Researcher: The target is a universal stress protein from a Solirubrobacterales bacterium, and the binder is a 64-residue minibinder.

Target sequence: MSTAAPTNAPNTDSAPAGSRVLVLHEPGPAGTAALDLARELDLQEGANLTVVAVVPTAASGSRCGGSALEFNTIVKETVTNELDGARERLGQAAGRTSFELLVEGEDRSPEEWIAAGGFDLVLLPARRRPLRGSGHPAAARLRRATGAEVRIVQRPR

Starting design: SVEEKARIVVEALKDLDNKDKVEEARKALLELREKYPDMKVAVPYGGYVHEIPINRLIAFFESL

Structure prediction before any mutation:
């Protein structure tokens, strides 16, 4: 028998050995904590990192047309800058990390994109919710859709 | 307060055809910039909170 298992990761022609880890980056202390955890996984365990940020768009039912579309441009620029900040935070790990900007309203939703990526672990920053405590709104959907471990990362104490 | 002025801005973003709200937001941003020239404003939008530079928001509202 020439191989232990007939599996290939679809990153490149030479699949990396470590776990595939996605980080949903959001600004704030929990987002920073999720990046720091991802950085440690890369450095200590050889994890293959993908950092994504989601660009929301104006609701399609808005009567504001051009003004709402212009604001979407400002939001996209802001999210792009947030992703650049995540790159800086990862330091040397950034060179081994994929960075993806996922725009809502495209043919494949951010959740569908993540589900297709074959990730082993998905890191979601905790959000403060008025009625639900700390969590993330995508967590249940992603657990059902991906087969990955989905971990909600809390802000530091 | 900073939080009250930020809420004025966010409410205007939900109703950009309302010229009174747009003017109120523009005025609130100018007052914030006077005190905090390099501030970023926390704007909930599309299910996320974005830290947007105040000068970028002012330019947006002035373009309306």
């Amino acid at each position: 028998m020439s191989t232990a298992a007939p599996t290939n990761a679809p990153n490149t022609d030479s699949a990396p050995a470590g776990s595939r880890v996605l980080v949903l980056h959001e600004p704030g202390p929990a987002g920073t904590a999720a990046l720091d955890l991802a950085r440690e996984l890369d450095l200590q365990e050889g994890a293959n990192l993908t950092v994504v940020a989601v660009v929301p768009t104006a609701a399609s039912g808005s009567r504001c047309g051009g003004s709402a579309l212009e604001f979407n441009t400002i939001v996209k620029e802001t999210v792009t800058n947030e992703l650049d900040g995540a790159r800086e935070r990862l330091g040397q790990a950034a060179g081994r990390t994929s960075f993806e900007l996922l725009v809502e309203g495209e043919d494949r939703s951010p959740e569908e994109w993540i589900a297709a990526g074959g990730f082993d672990l998905v890191l979601l920053p905790a959000r403060r919710r008025p009625l639900r405590g700390s969590g993330h709104p995508a967590a249940a959907r992603l657990r059902r859709a991906t087969g990955a471990e989905v971990r909600i990362v809390q802000r530091p104490r | 307060s900073v939080e009250e002025k930020a809420r004025i801005v966010v409410e205007a973003l939900k109703d950009l055809d309302n010229k009174d709200k747009v003017e109120e937001a523009r005025k609130a941003l100018l007052e914030l910039r006077e005190k905090y020239p390099d501030m970023k404003v926390a704007v909930p939008y599309g299910g996320y909170v974005h830290e947007i530079p105040i000068n970028r928001l002012i330019a947006f509202f002035e373009s309306l």

How does it sit?

Modeller: All structures and binding outcomes here are computed by a model, and none is measured. The binder's L13, I52, L57 and F60 gather around F71 and I74 on a target helix, and its R56 pairs with the target's E77. From two binder strands, Y45, Y48 and H50 surround the target's P56. Each variant is compared with the reference, the best design so far.

Researcher: What about Y48W with F60A? Y48 rests against the target's E26, V54, P56 and R127, and F60 against its E70, F71 and I74.

Modeller: That comes out far behind in the prediction, with no reliable placement of the binder. Alanine gives up a ring over the target helix and tryptophan may crowd its site, so either could be responsible.

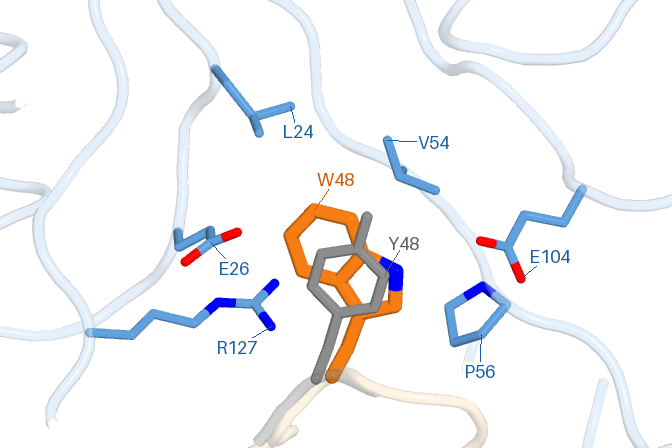
Y48W overlaid on the earlier pose near the target's E26, V54, P56 and R127, with the old side chain gray, the new one orange and target residues blue. Dashes in these pictures mark polar contacts in a single prediction; a bond that most other predictions lack is treated as absent in the text.

Researcher: And V49I with F60Y? V49 only grazes the target's P27, while F60 covers the helix.

Modeller: The pair is predicted to diminish binding. The pose is uncertain, so contacts cannot show whether the added methyl group or the added hydroxyl is at fault.

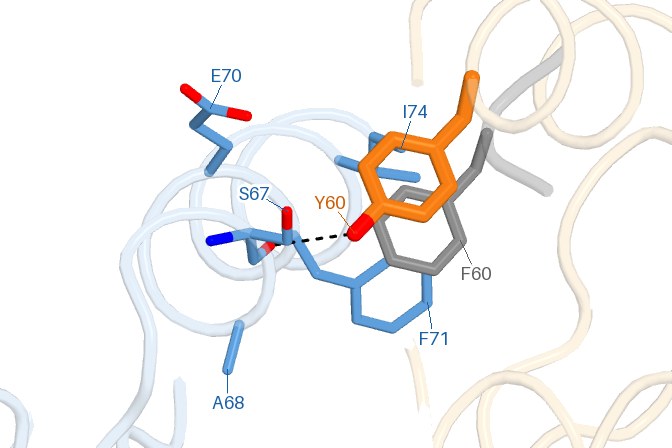
F60Y beside the target's E70, F71 and I74.

Researcher: D17K and R56Q? D17 brushes the target's R63 and C64, and R56 lies on its I74 while pairing with E77.

Modeller: This variant falls behind in the prediction, again without a dependable pose. Charge may explain it: glutamine cannot form the salt bridge, and lysine puts a positive group near the target's R63.

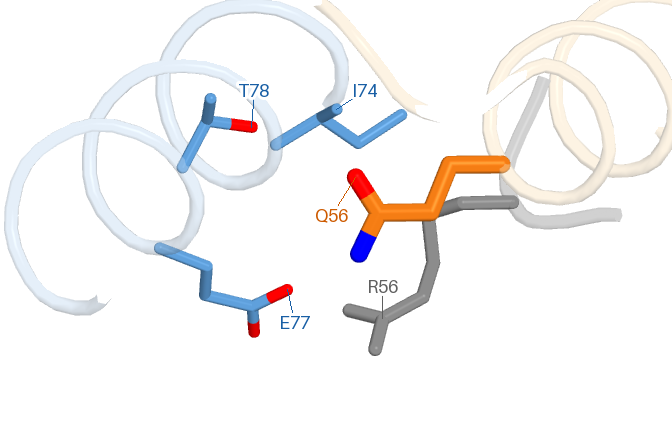
R56Q near the target's I74 and E77.

Researcher: Suppose R56A comes with F60I, changing two residues that share the target's I74.

Modeller: Predicted binding drops sharply, and the model cannot place the binder with confidence. Losing a salt bridge and a broad ring together plausibly weakens the hold on that helix.

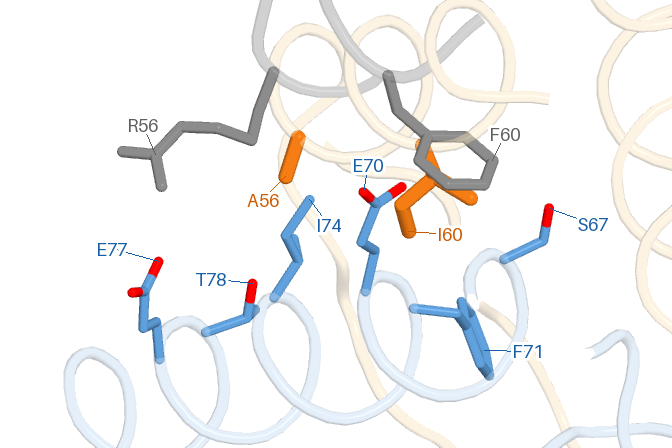
F60I and R56A by the target's F71, I74 and E77.

Researcher: How about V43E with S63G? The old residues just reach the target's F71 and E70, respectively.

Modeller: They come out behind in the prediction, with no trustworthy pose. Glutamate may suit those oily surroundings poorly, and glycine may loosen the binder's third helix.

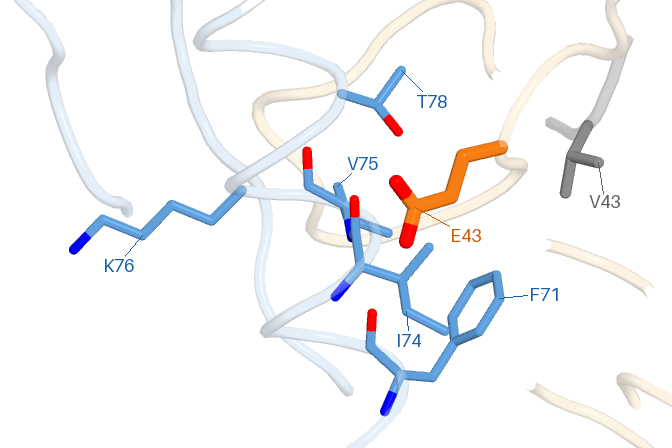
V43E overlaid on the earlier pose near the target's F71, I74 and V75.

Researcher: Now Y45M and G47D. Y45 contacts the target's P56, T57, A58, F71 and V75, with hydrogen bonds to N72 and the A58 backbone. G47 makes a backbone hydrogen bond to the target's R127.

Modeller: Together they are predicted to boost binding, and this becomes the reference. M45 keeps the target's P56, A58 and V75 but loses both hydrogen bonds. D47 retains the backbone bond, meets the target's P137 and forms a salt bridge with its R141. The binder's H50 also gains a bond to the target's V54 backbone. The new charge pair is a likely contributor, though neither substitution appears alone.

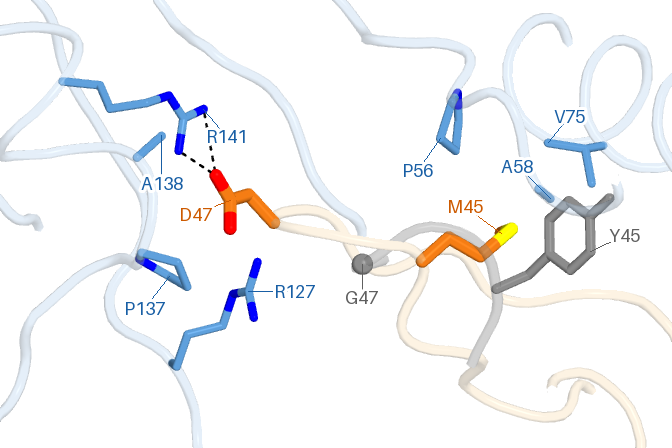
Y45M and G47D with the target's P56, V75, R127, P137 and R141.

Researcher: What of H50M with R56H? H50 now touches the target's P56, V79 and E82, hydrogen bonding to E82 and the V54 backbone. R56 still pairs with the target's E77.

Modeller: The prediction puts it far behind. M50 lies against the target's P56, V75, T78 and V79 without those bonds, and H56 keeps I74 but loses E77. Histidine is shorter than arginine and mostly neutral, so the broken salt bridge is one plausible cause.

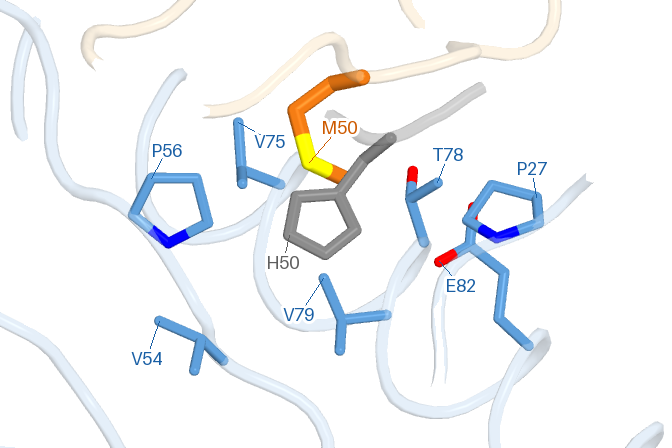
H50M among the target's V54, P56, V75, V79 and E82.

Researcher: R56L and F60L? R56 holds the target's I74 and E77, and F60 spans its S67, E70, F71 and I74.

Modeller: These are predicted to diminish binding greatly. Both leucines reach the target's I74, and L60 retains E70 and F71, but the salt bridge is gone. Hydrophobic contact alone apparently cannot replace the charge and the ring.

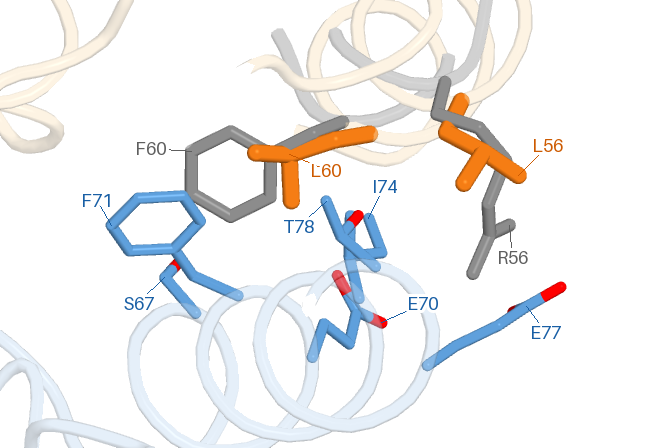
F60L and R56L against the target's E70, F71, I74 and E77.

Researcher: And R56L with V49I? V49 skims the target's E26, P27 and R127, while R56 has its usual partners.

Modeller: That also lands far behind in the prediction, with no settled pose. Leucine cannot pair with the target's E77, though V49I, present in an earlier setback, may share the blame.

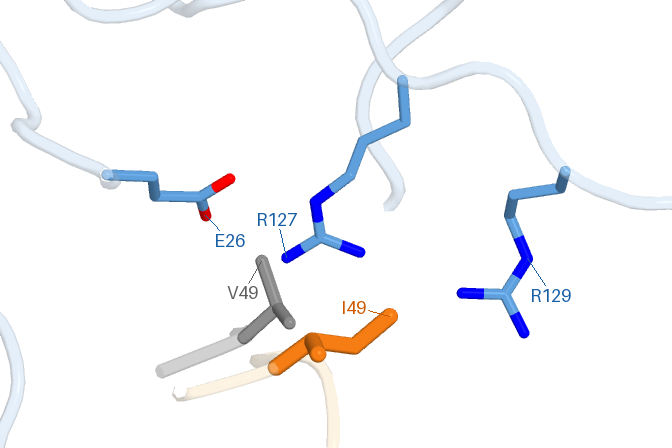
V49I near the target's E26, R127 and R129.

Researcher: Take D47E with Y48D. D47 engages the target's R127, P137 and R141. Y48 now sits on its L24 and V54 and hydrogen bonds to E111.

Modeller: A large loss of binding is predicted, and the pose is unreliable. Glutamate preserves the charge at 47, so I suspect Y48D more: it trades a ring for an acid beside hydrophobic and acidic target residues.

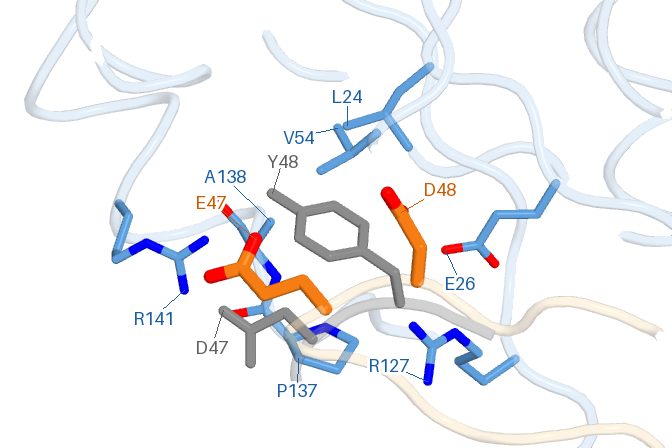
Y48D and D47E overlaid on the earlier pose near the target's L24, V54, R127 and R141.

Researcher: P53R and L64A? The old residues have only glancing contact, with the target's T78 and S67 respectively.

Modeller: The variant comes out behind in the prediction. R53 finds no lasting partner and A64 still grazes the target's S67, so the contacts don't explain the loss.

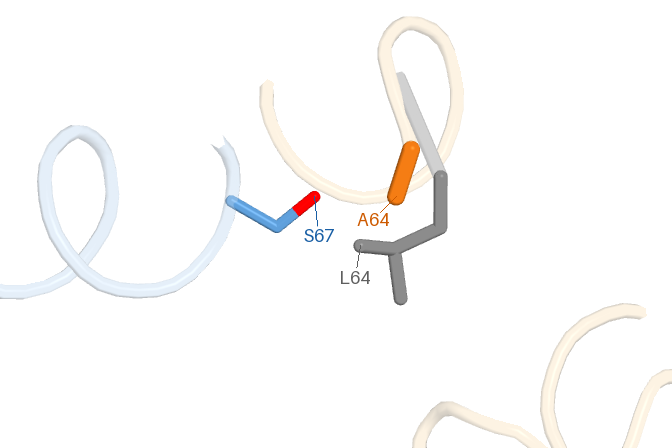
L64A near the target's S67.

Researcher: What happens with E51D and F60N? E51 touches the target's P27 and bonds through its backbone to the target's E82. F60 covers the helix from S67 to I74.

Modeller: It is predicted to diminish binding substantially. D51 keeps both contacts and adds a salt bridge to the target's R128, but N60 holds only I74. The lost cover over the target's F71 probably outweighs the added charge pair.

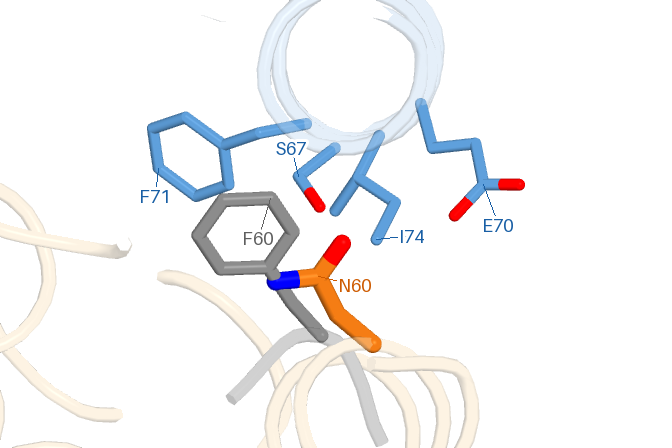
F60N by the target's S67, E70, F71 and I74.

Researcher: Consider D17N with H50V. D17 now has a salt bridge to the target's R63. H50 bonds to its V54 and E82 and touches P56 and V79.

Modeller: This comes out ahead in the prediction and becomes the reference, keeping M45 and D47. N17 only brushes the target's R63, while V50 nestles against P56, V75 and T78. The binder's K40 now pairs with the target's E82, and M45 gains T57 and F71. A compact hydrophobic residue may suit this patch, but the credit belongs to the pair. Histidine's bonds look dispensable, which points further to R56H in the H50M variant.

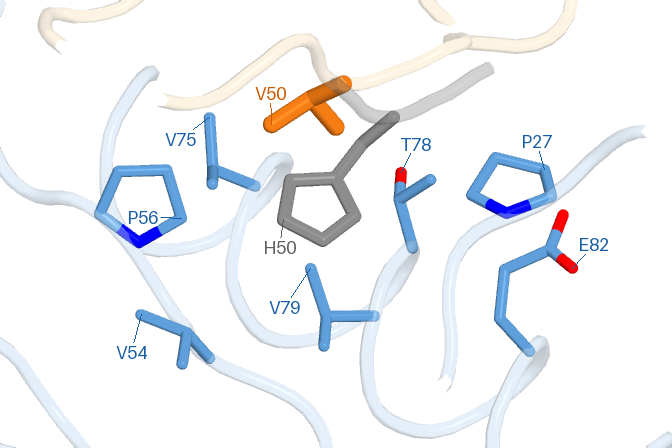
H50V among the target's P56, V75, T78 and E82.

Researcher: L16M and F60Y? L16 is just within reach of the target's S67, and F60 lies on its E70, F71 and I74.

Modeller: Predicted binding is essentially unchanged, so the reference stays. M16 grazes the target's C64. Y60 keeps the ring's contacts and adds a hydrogen bond to the target's S67 backbone. Tyrosine seems tolerated, which casts suspicion on V49I in their earlier pairing.

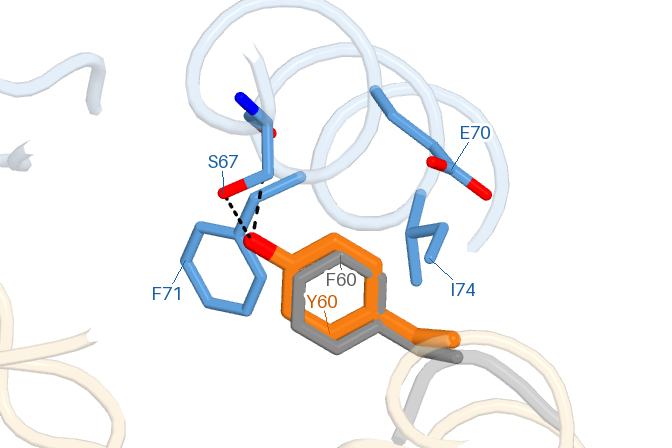
F60Y alongside the target's S67, E70, F71 and I74.

Researcher: And N17S with P53N? N17 lightly touches the target's R63, and P53 its T78.

Modeller: They come out about level in the prediction and are not kept. Neither new residue makes a persistent contact, which suggests both positions are peripheral.

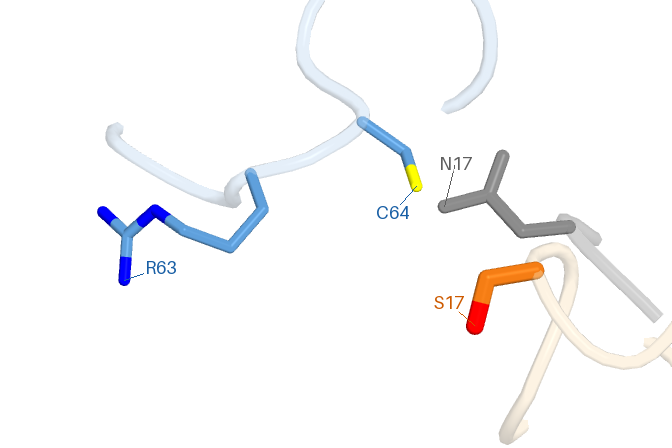
N17S near the target's R63 and C64.

Researcher: What about M45R with F60L? M45 lies on the target's P56, T57, F71 and V75, and F60 on its E70, F71 and I74.

Modeller: That is predicted to diminish binding. R45 hydrogen bonds to the target's N72 and P56 backbone but loses T57 and V75, while L60 keeps the same partners. A charge in this largely nonpolar patch may be costly, as may leucine's smaller surface.

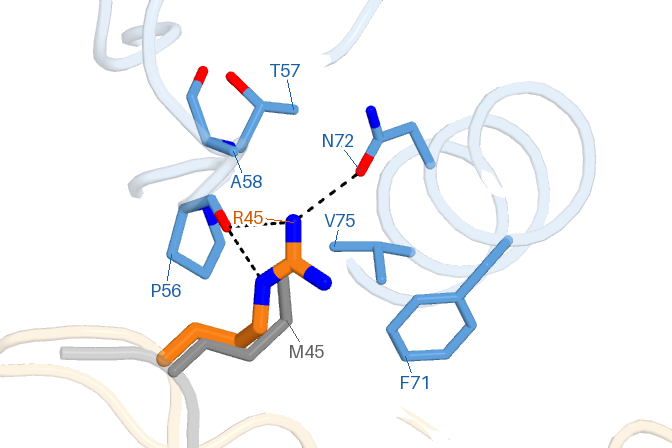
M45R with the target's P56, F71, N72 and V75.

Researcher: R56K with F60Y? Both old residues touch the target's I74, with R56 also on E77 and F60 on E70 and F71.

Modeller: The prediction shows little difference, and the reference stands. K56 preserves the salt bridge and Y60 the ring contacts. A long positive side chain and an aromatic ring appear to be what matters.

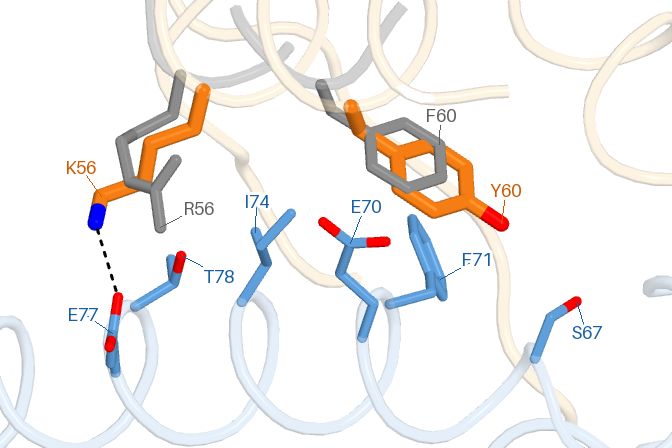
F60Y and R56K against the target's F71, I74 and E77.

Researcher: Then M45W and R56N? M45 occupies the target's patch from P56 to V75, and R56 holds its I74 and E77.

Modeller: This finishes far behind in the prediction. W45 adds the target's A58 and a hydrogen bond to N72, but N56 loses E77 and scarcely reaches I74. The salt bridges from the binder's K40 and D47 vanish too. Losing three charge pairs likely contributes, and tryptophan's bulk may shift the binder.

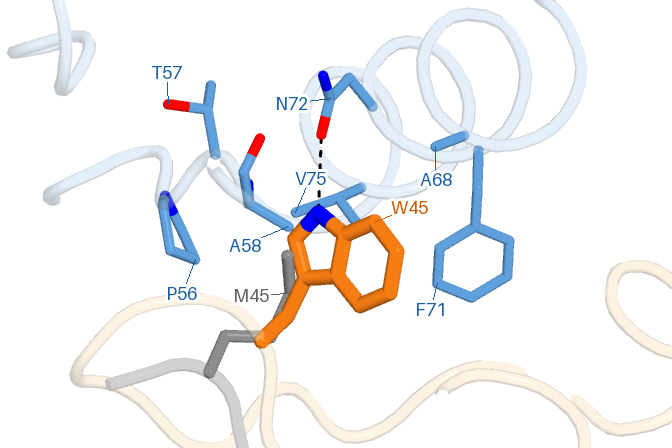
M45W among the target's P56, A58, F71, N72 and V75.

Researcher: How do L57N and F60Y fare? L57 now only skims the target's F71, which F60 covers along with E70 and I74.

Modeller: They are predicted to diminish binding. Y60 keeps its contacts and bonds to the target's S67 backbone, while N57 makes no steady contact. Since tyrosine is tolerated elsewhere, L57N is the likelier cause, perhaps by disturbing the binder's own packing.

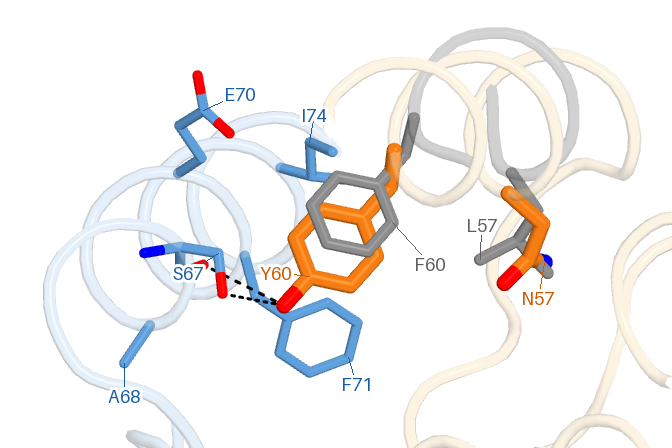
F60Y and L57N near the target's S67, E70, F71 and I74.

Researcher: Which design is best overall?

Modeller: The one carrying D17N, Y45M, G47D and H50V. It comes out far ahead of the start in the prediction, with a confidently modelled interface.

Final design: SVEEKARIVVEALKDLNNKDKVEEARKALLELREKYPDMKVAVPMGDYVVEIPINRLIAFFESL

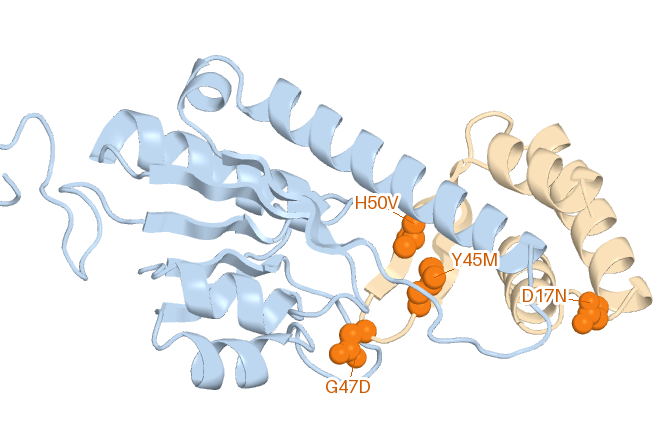
The whole final complex, with the target pale blue, the binder pale orange and side chains that differ from the start as orange spheres.

Researcher: What does this target want from a binder?

Modeller: The predictions favor an aromatic ring at binder position 60, phenylalanine or tyrosine, over the target's F71 and I74, and arginine or lysine at 56 to reach its E77. Around the target's P56 and V75, they favor moderate hydrophobic residues, M45 and V50, with Y48 retained against its V54. The binder's D47 pairs with the target's R141, and its K40 with E82, while L13 and I52 help cover the target's F71.

The predictions argue against losing the charge at 56 or the ring at 60, and more tentatively against arginine or tryptophan at 45, replacing Y48, enlarging V49 or making L57 polar. Added hydrogen bonds do not reliably improve predicted binding. Because every substitution comes in a pair, these preferences for single positions remain inferences.